Nanobody variants against an arginine repressor

Target, the arginine repressor of the Enterobacter cloacae complex: MNPQLRPAPDAARTVSEMVVSVEHNSEFILIHTVAGYGRAVARILDYHQLPEILGVVAGSSIVWVAPRVVKRTALVHKQINYFTQNALIFTKNRLH

Starting nanobody, numbered sequentially along the chain: QVQLVESGGGSAQPGGSLRLSCAVSGSNIDIDNMGWFRQAPGKQRELVARIDSDFGTINYADSVKGRFTISRDNGWNTVYLQSNSLKPEDSAVYYCNVFVFLPRVRLLAEYWGQGTQVTVSS

The two are predicted to dock like this:
């Protein structure tokens, strides 16, 4: 599957399609998103209230994530990767 | 219920202009971002321009920078694409794309318009 946009293998798309990379430096996590999706990714992440996350801040194509405990940054990084690969995006067919 | 109504497509000469509009209807819609994609025959659908609802940050495809301008009407939930200095390579079906946040179900919902044809004569 090779589309820049995946407009329908029928609605089961995940947040990972908006994510370019998830990186950390052992102090915080940065999610680099496809342009214009930073706020969307941050809102979905924040709304699921992951207990190891202290907070998130979004830009247009980046999400900064503060781990609650800095020593657990690598764990939070793994949790975010799992989350982005499993959190759903609902796609509606266009109206006639 | 969210509905998208696209308009403004048509034919143009090289160097001409067209203005595309996409009106988003629905009560109390939480729009996260809006944009335009296009798809030419035999090619993948590609991003043309996108605008963030909170920051107003705009992203353009390299192929349209300086020629196309995305904007929105804050009072009407309408996104526009002012397409100037049109080239035959801009011929494609243009699709409006809108992401809406549905807080009650914690979902991001993506909506597509029906598409509007832009044809620039060669």
């Amino acid at each position: 599957m090779n589309p820049q946009l995946r407009p329908a293998p029928d609605a089961a798309r995940t947040v990972s399609e908006m994510v370019v990379s998830v990186e950390h430096n052992s102090e915080f996590i940065l999610i680099h998103t496809v342009a214009g999706y930073g706020r969307a990714v941050a809102r979905i992440l924040d709304y699921h209230q992951l207990p190891e996350i202290l907070g998130v801040v979004a830009g247009s194509s980046i999400v900064w994530v503060a781990p609650r405990v800095v020593k657990r940054t690598a764990l939070v990084h793994k949790q975010i990767n799992y989350f982005t690969q499993n959190a759903l995006i609902f796609t509606k067919n266009r109206l006639h | 219920q969210v509905q998208l109504v696209e308009s403004g497509g048509g034919s143009a000469q090289p160097g001409g202009s067209l203005r595309l509009s996409c009106a988003v209807s629905g009560s109390n819609i939480d729009i996260d971002n809006m944009g335009w994609f296009r798809q030419a025959p035999g090619k993948q659908r590609e991003l043309v321009a996108r605008i963030d609802s909170d920051f107003g940050t705009i992203n353009y495809a390299d192929s349209v920078k300086g020629r196309f301008t995305i904007s929105r009407d804050n009072g009407w939930n309408t996104v526009y694409l002012q397409s100037n200095s049109l080239k035959p390579e801009d011929s494609a079906v243009y699709y409006c794309n809108v992401f809406v946040f549905l807080p009650r179900v914690r979902l991001l919902a993506e909506y597509w318009g029906q598409g509007t044809q832009v044809t620039v004569s060669s």

All structures and binding effects here are computed, not measured.

1. Problem: The starting binder is the first baseline. Its R50 (CDR2) hydrogen-bonds to target Y37, P103 (CDR3) bonds through its backbone to target Y47, and L108 (CDR3) lies against target M18, A40 and I44. What does R50P + P103G + L108D do? Solution: The variant is predicted to bind worse and has no reliable pose. A charge among nonpolar side chains is a plausible cost, though no swap is isolated.

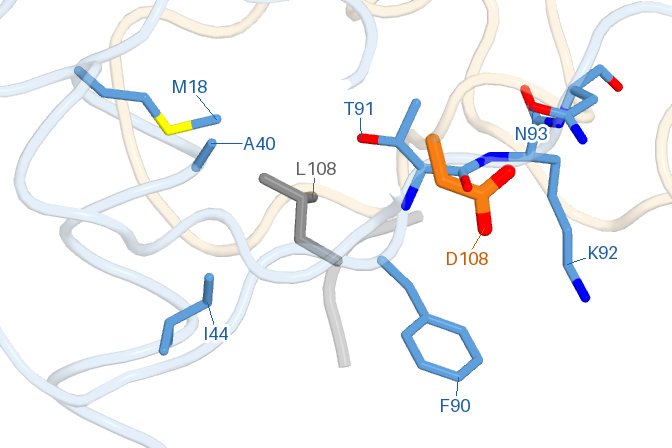
L108D near target M18, A40 and I44, with old side chains gray, new ones orange and target residues blue. In every panel, a dashed line is a polar contact in that particular model; only those that persist from model to model count as bonds in the text.

2. Problem: In CDR3, R106 touches target Y47, L107 grazes target L88, and Y111 rests on target K92. How does R106K + L107Q + Y111T fare? Solution: It is predicted to bind better and becomes the baseline. K106 adds target H48, Q107 meets target F90, and T111 keeps the old contact. The loop may sit more snugly, but the swaps share the credit.

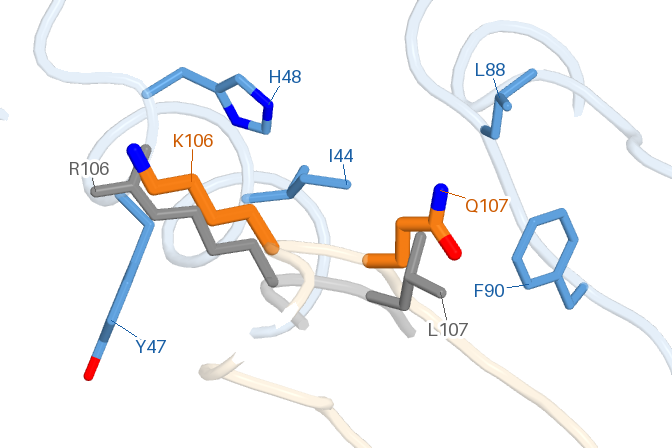
R106K + L107Q near target Y47, H48 and F90.

3. Problem: D32 (CDR1) forms salt bridges with target R39 and R43, F101 (CDR3) covers target R43, I44 and Y47, and L108 contacts target A40 and I44. What follows from D32F + F101S + L108I? Solution: The predicted effect is strongly negative. With the pose uncertain, contacts cannot show which swap is responsible.

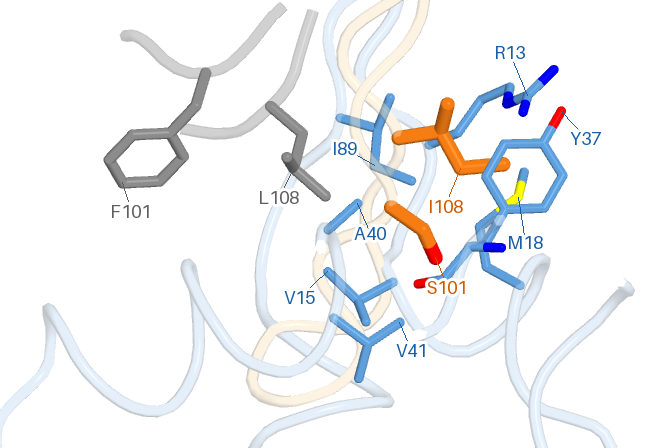
L108I + F101S near target Y37, A40 and I89.

4. Problem: N33 (CDR1) hydrogen-bonds to the backbone of target G36. What happens with N33L? Solution: Predicted binding is about the same, so the baseline stays. L33 leans on target R39 and A40, while binder R50 loses its bond to target Y37. Added nonpolar contact seems to offset the lost hydrogen bonds.

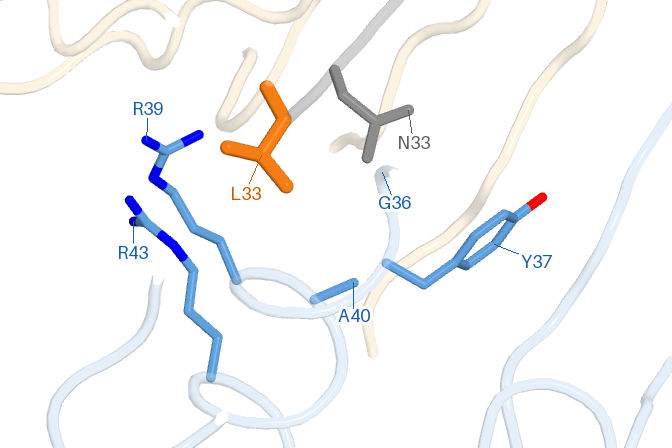
N33L near target G36, R39 and A40.

5. Problem: N33 bonds to target G36, and L108 touches target A40 and I44. What about N33L + L108I? Solution: Predicted binding hardly changes, and neither swap is kept. The pose shifts: I108 meets target R43, I44 and Y47, and binder framework residue L47 reaches target A35 and G36. Binder D30 and D32 each lose a salt bridge, perhaps cancelling those gains.

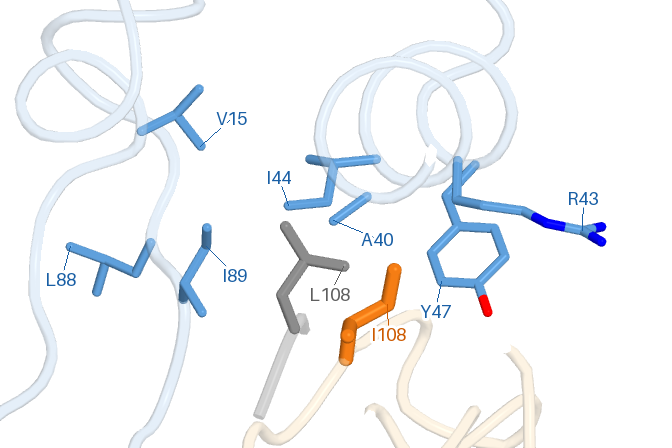
L108I near target R43, I44 and Y47.

6. Problem: F101 and L108 both touch I44 in the target helix. How does F101W + L108Y compare? Solution: The pair is predicted to bind more weakly, and its placement is uncertain. Two enlarged side chains may crowd the same patch.

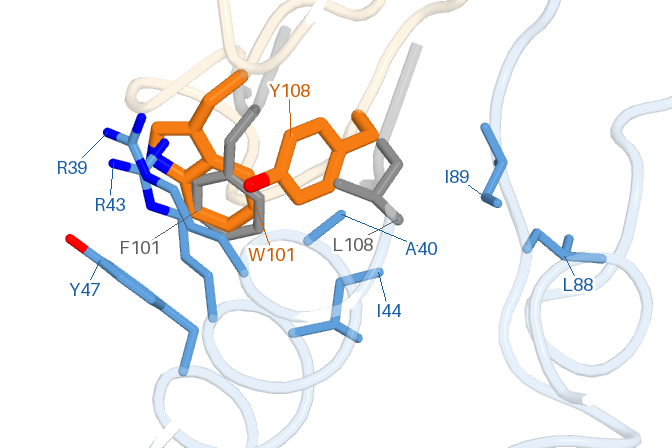
L108Y + F101W near target R43, I44 and Y47.

7. Problem: D32 pairs with target R39 and R43, F99 (CDR3) contacts target M18, Y37 and I89, and Q107 touches target F90. What does D32F + F99L + Q107L do? Solution: This variant is predicted to bind far worse, without a dependable pose. Losing salt bridges and an aromatic contact together may be too much.

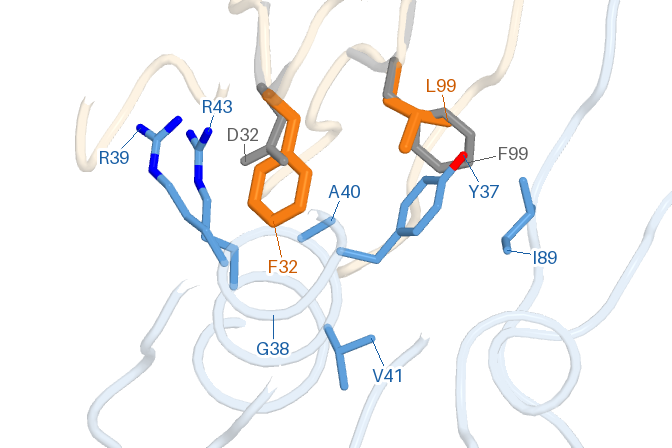
D32F + F99L near target Y37, R39 and R43.

8. Problem: L108 sits against target A40 and I44, its backbone bonded to target F90. What does L108I do alone? Solution: The predicted effect is negative, and no clear pose emerges. Isoleucine branches closer to the backbone, which may suit this baseline poorly; the neutral result alongside N33L suggests that context matters.

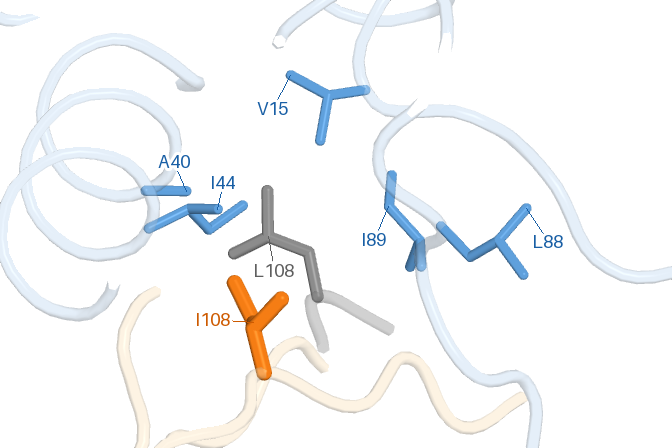
L108I near target A40, I44 and I89.

9. Problem: D30 (CDR1) pairs with target R43, R50 bonds to target Y37, and F101 lies along the target helix. How does D30G + R50Y + F101W fare? Solution: It is predicted to bind much more weakly, with no trustworthy pose. A lost salt bridge or added bulk could contribute.

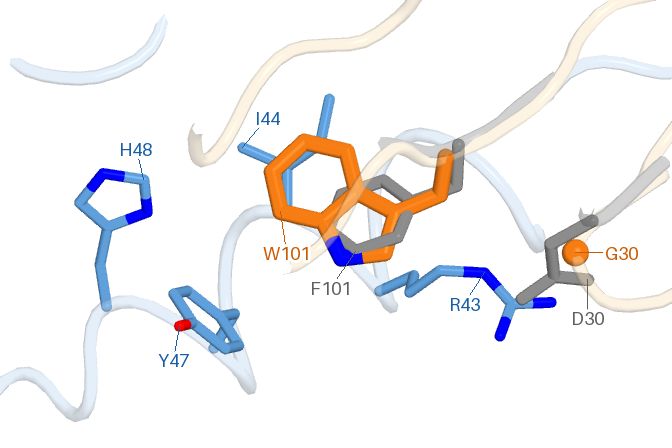
F101W + D30G near target R43, I44 and Y47.

10. Problem: L108 touches target A40 and I44 and shares backbone hydrogen bonding with target F90. What follows from L108P? Solution: The binder is predicted to bind worse, and its pose is unresolved. Proline lacks an amide hydrogen and constrains the chain, probably disturbing that backbone pairing.

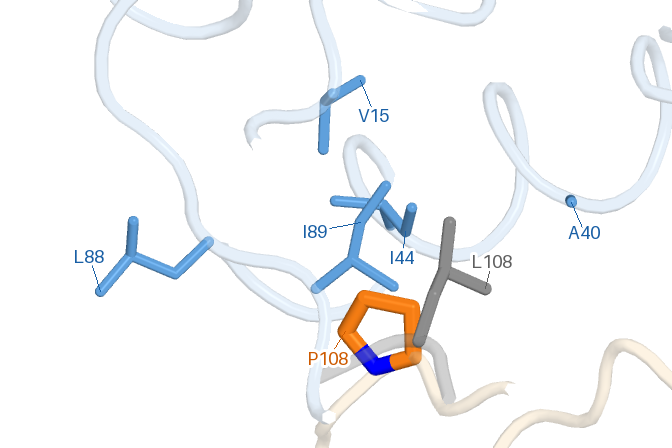
L108P near target A40, I44 and I89.

11. Problem: E110 (CDR3) forms a salt bridge with target R13 and hydrogen bonds with target F90, T91 and K92, while T111 touches target K92. What does E110A + T111I do? Solution: The predicted effect is large and negative, leaving the pose in doubt. Alanine cannot pair with arginine, a likely cost, though T111I may also matter.

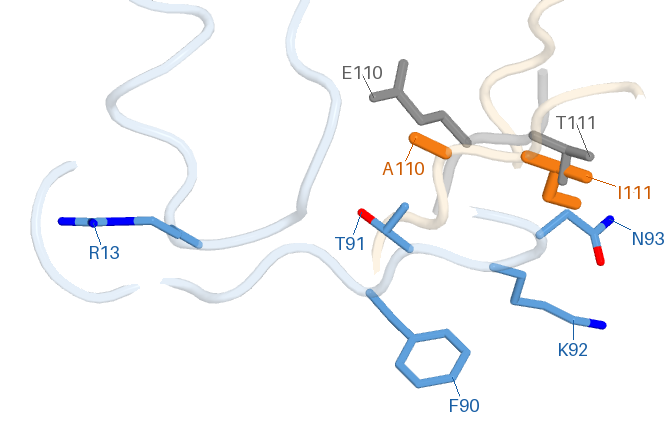
E110A + T111I near target R13, T91 and K92.

12. Problem: N97 (CDR3) only brushes target Y37, and F101 covers target R43, I44 and Y47. How does N97G + F101R compare? Solution: It is predicted to bind far worse and finds no convincing pose. R101 may repel the target's arginines, and glycine may loosen the loop.

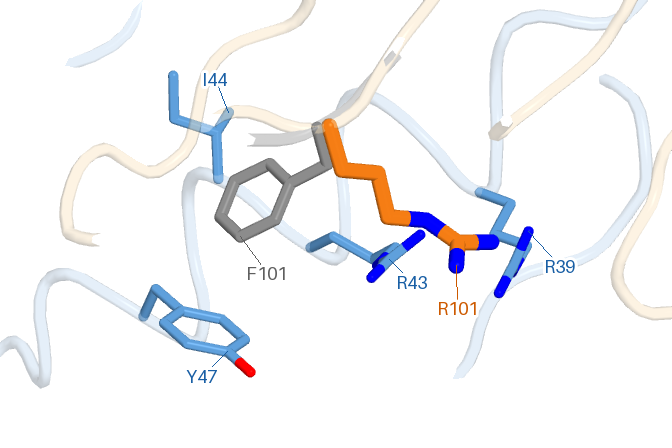
F101R near target R39, R43 and Y47.

13. Problem: P103 rests against target Y47. What happens with P103V? Solution: The predicted effect is roughly neutral, and the baseline stands. V103 makes no lasting target contact, suggesting that the proline's contact contributes little.

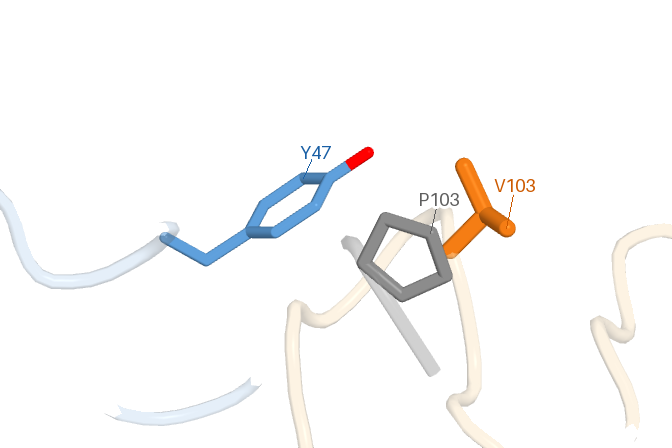
P103V near target Y47.

14. Problem: The ring of F101 spans target R43, I44 and Y47. What does F101S do alone? Solution: It is predicted to bind far more tightly and becomes the baseline. S101 still touches target R43 and Y47, and the interface loses contacts, including the salt bridge from binder D32 to target R43. Contacts do not explain the gain; a small polar residue may relieve crowding. Variant 3 included this swap, so its companions there apparently masked the benefit.

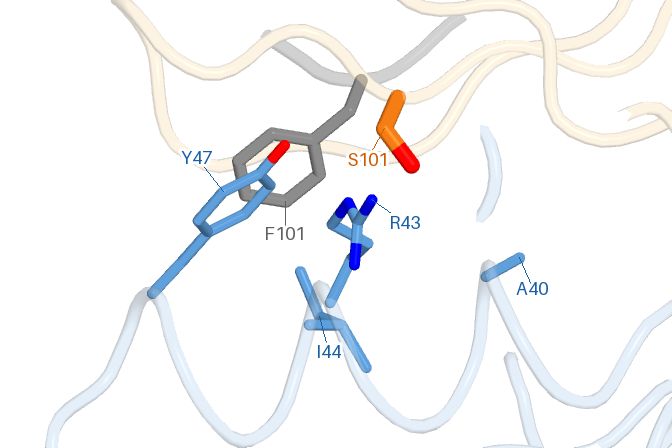
F101S near target R43, I44 and Y47.

15. Problem: D32 now pairs with target R39 and touches target A40, while N33 contacts target G36 and Y37. How does D32F + N33L fare? Solution: The predicted effect is positive, and both swaps carry forward. In a shifted pose, F32 meets target A40 and R43, and L33 meets target R39 and A40. Binder framework residues F37 and L47 gain contacts with target Y37 and A35/G36, respectively, while binder D30 loses its salt bridges. Nonpolar contact with the arginine stems may outweigh the lost charge pairs in this setting.

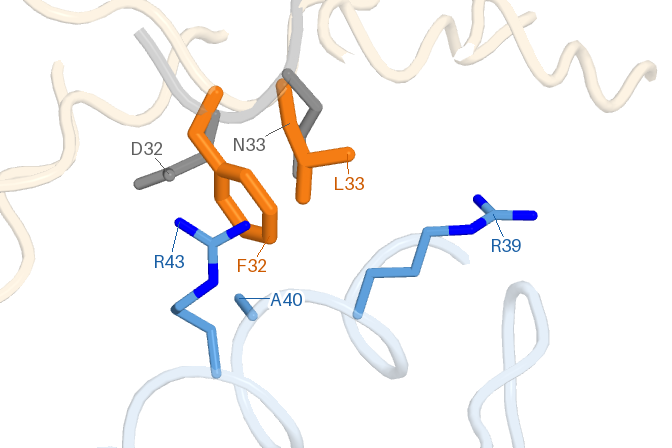
D32F + N33L near target R39, A40 and R43.

16. Problem: S101 hydrogen-bonds to target R43, and L108 nestles among target A40, R43, I44 and I89. What follows from S101P + L108S? Solution: The variant is predicted to bind much worse, with no settled pose. It removes both a hydroxyl and a hydrophobic anchor, and either loss could matter.

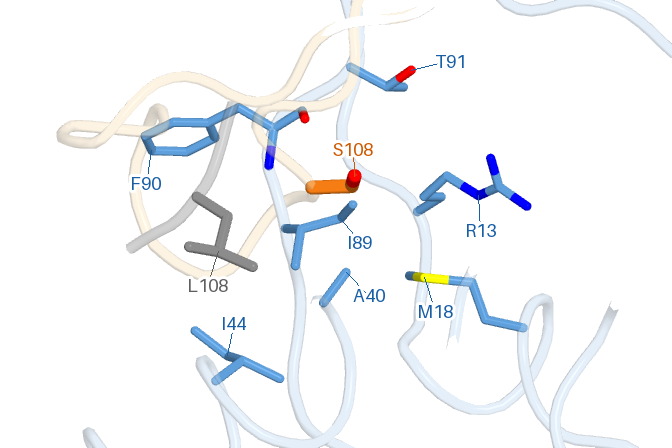
L108S near target A40, I44 and I89.

17. Problem: F32 touches target A40 and R43, L108 lies between target I44 and I89, and E110 bonds to target R13, Y37 and T91. What does F32L + L108F + E110F do? Solution: Predicted binding is far weaker and the pose unreliable. Phenylalanine cannot replace the glutamate's polar bonds and may be too bulky at 108.

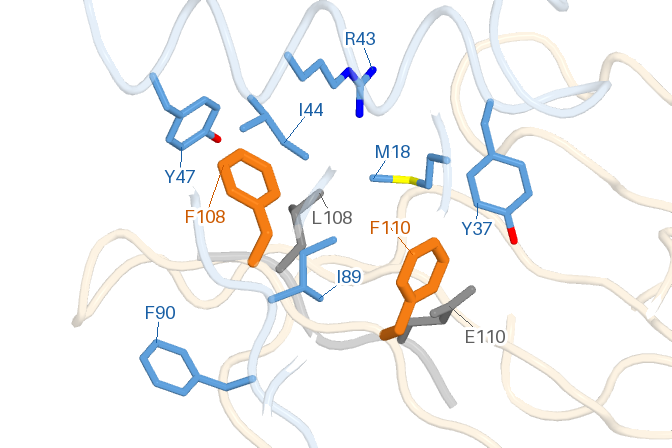
E110F + L108F near target Y37, I44 and F90.

18. Problem: S101 bonds to target R43, while P103 and K106 flank target Y47. How does S101T + P103F + K106Y compare? Solution: The predicted effect is strongly negative. T101 and Y106 keep the old contacts, but F103 has no stable partner. Binder N59, L108 and W112 lose contacts with target R39, I89 and R94, respectively. Bulkier residues may unseat the loop, though the contacts only partly explain so large a drop.

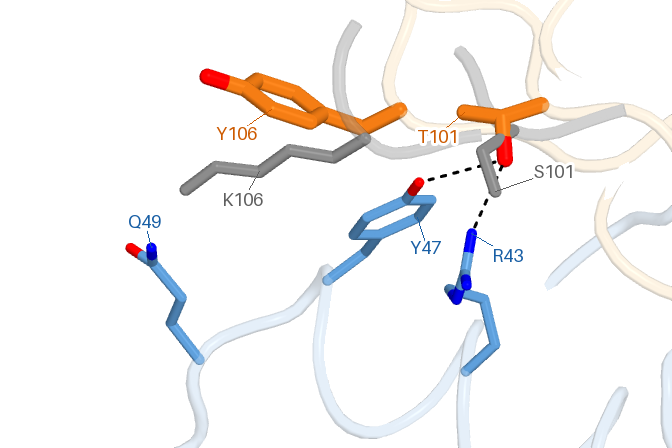
K106Y + S101T near target R43, Y47 and Q49.

19. Problem: N28 (CDR1) and F55 (CDR2) make no persistent target contact, and L108 touches target A40, R43, I44 and I89. What happens with N28G + F55K + L108I? Solution: The variant is predicted to bind better and becomes the baseline. I108 keeps those contacts and its backbone bonding to target F90, and adds target Y47. G28 and K55 remain off the interface. Isoleucine may suit the shifted pose better than it suited the baseline in variant 8, but the other swaps could contribute indirectly.

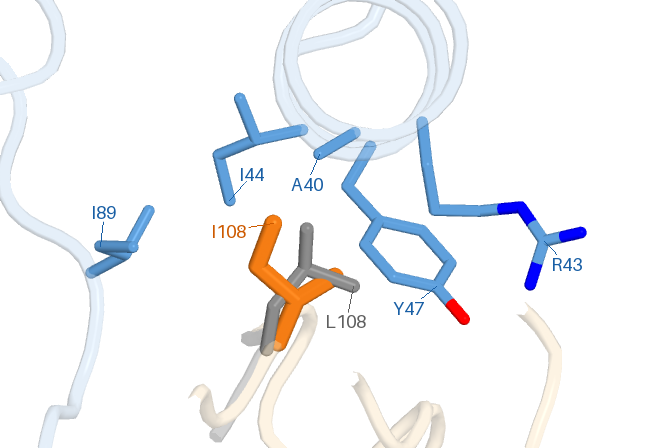
L108I near target I44, Y47 and I89.

Variant 19 is the best overall, predicted to bind far better than the start, with a confidently modelled interface. It carries N28G + D32F + N33L + F55K + F101S + R106K + L107Q + L108I + Y111T.

Final sequence: QVQLVESGGGSAQPGGSLRLSCAVSGSGIDIFLMGWFRQAPGKQRELVARIDSDKGTINYADSVKGRFTISRDNGWNTVYLQSNSLKPEDSAVYYCNVFVSLPRVKQIAETWGQGTQVTVSS

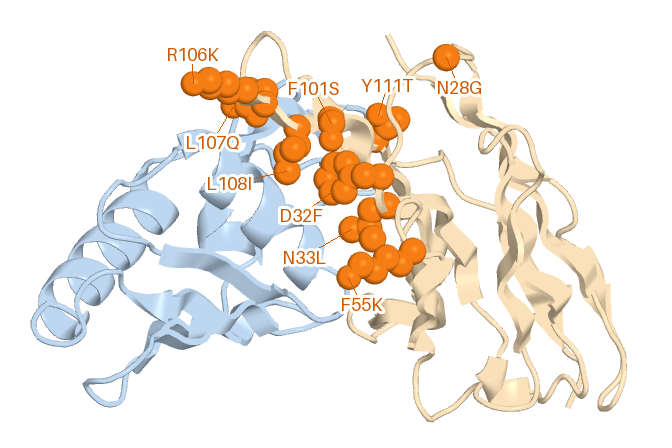
The final complex, with the target pale blue, the binder pale orange and side chains that differ from the start as orange spheres.

The predictions favor a binder that grips both the target helix from Y37 to Y47 and the target strand from L88 to K92. Binder position 108 bridges them with leucine or, depending on context, isoleucine. Binder E110 supplies an acid for target R13 and backbone bonds to the strand, while aromatic F99 covers target Y37, A40 and I89. Position 101 does best as a small serine, bonding to target R43. With that serine present, the hydrophobic pair F32 and L33 suits target R39, A40 and R43, while binder D52 and D54 provide salt bridges to those arginines.

The predictions disfavor proline at binder position 108. Variants with polar or aromatic residues there, tryptophan or arginine at 101, or no acid at 110 also fare poorly, although that evidence comes from combined swaps.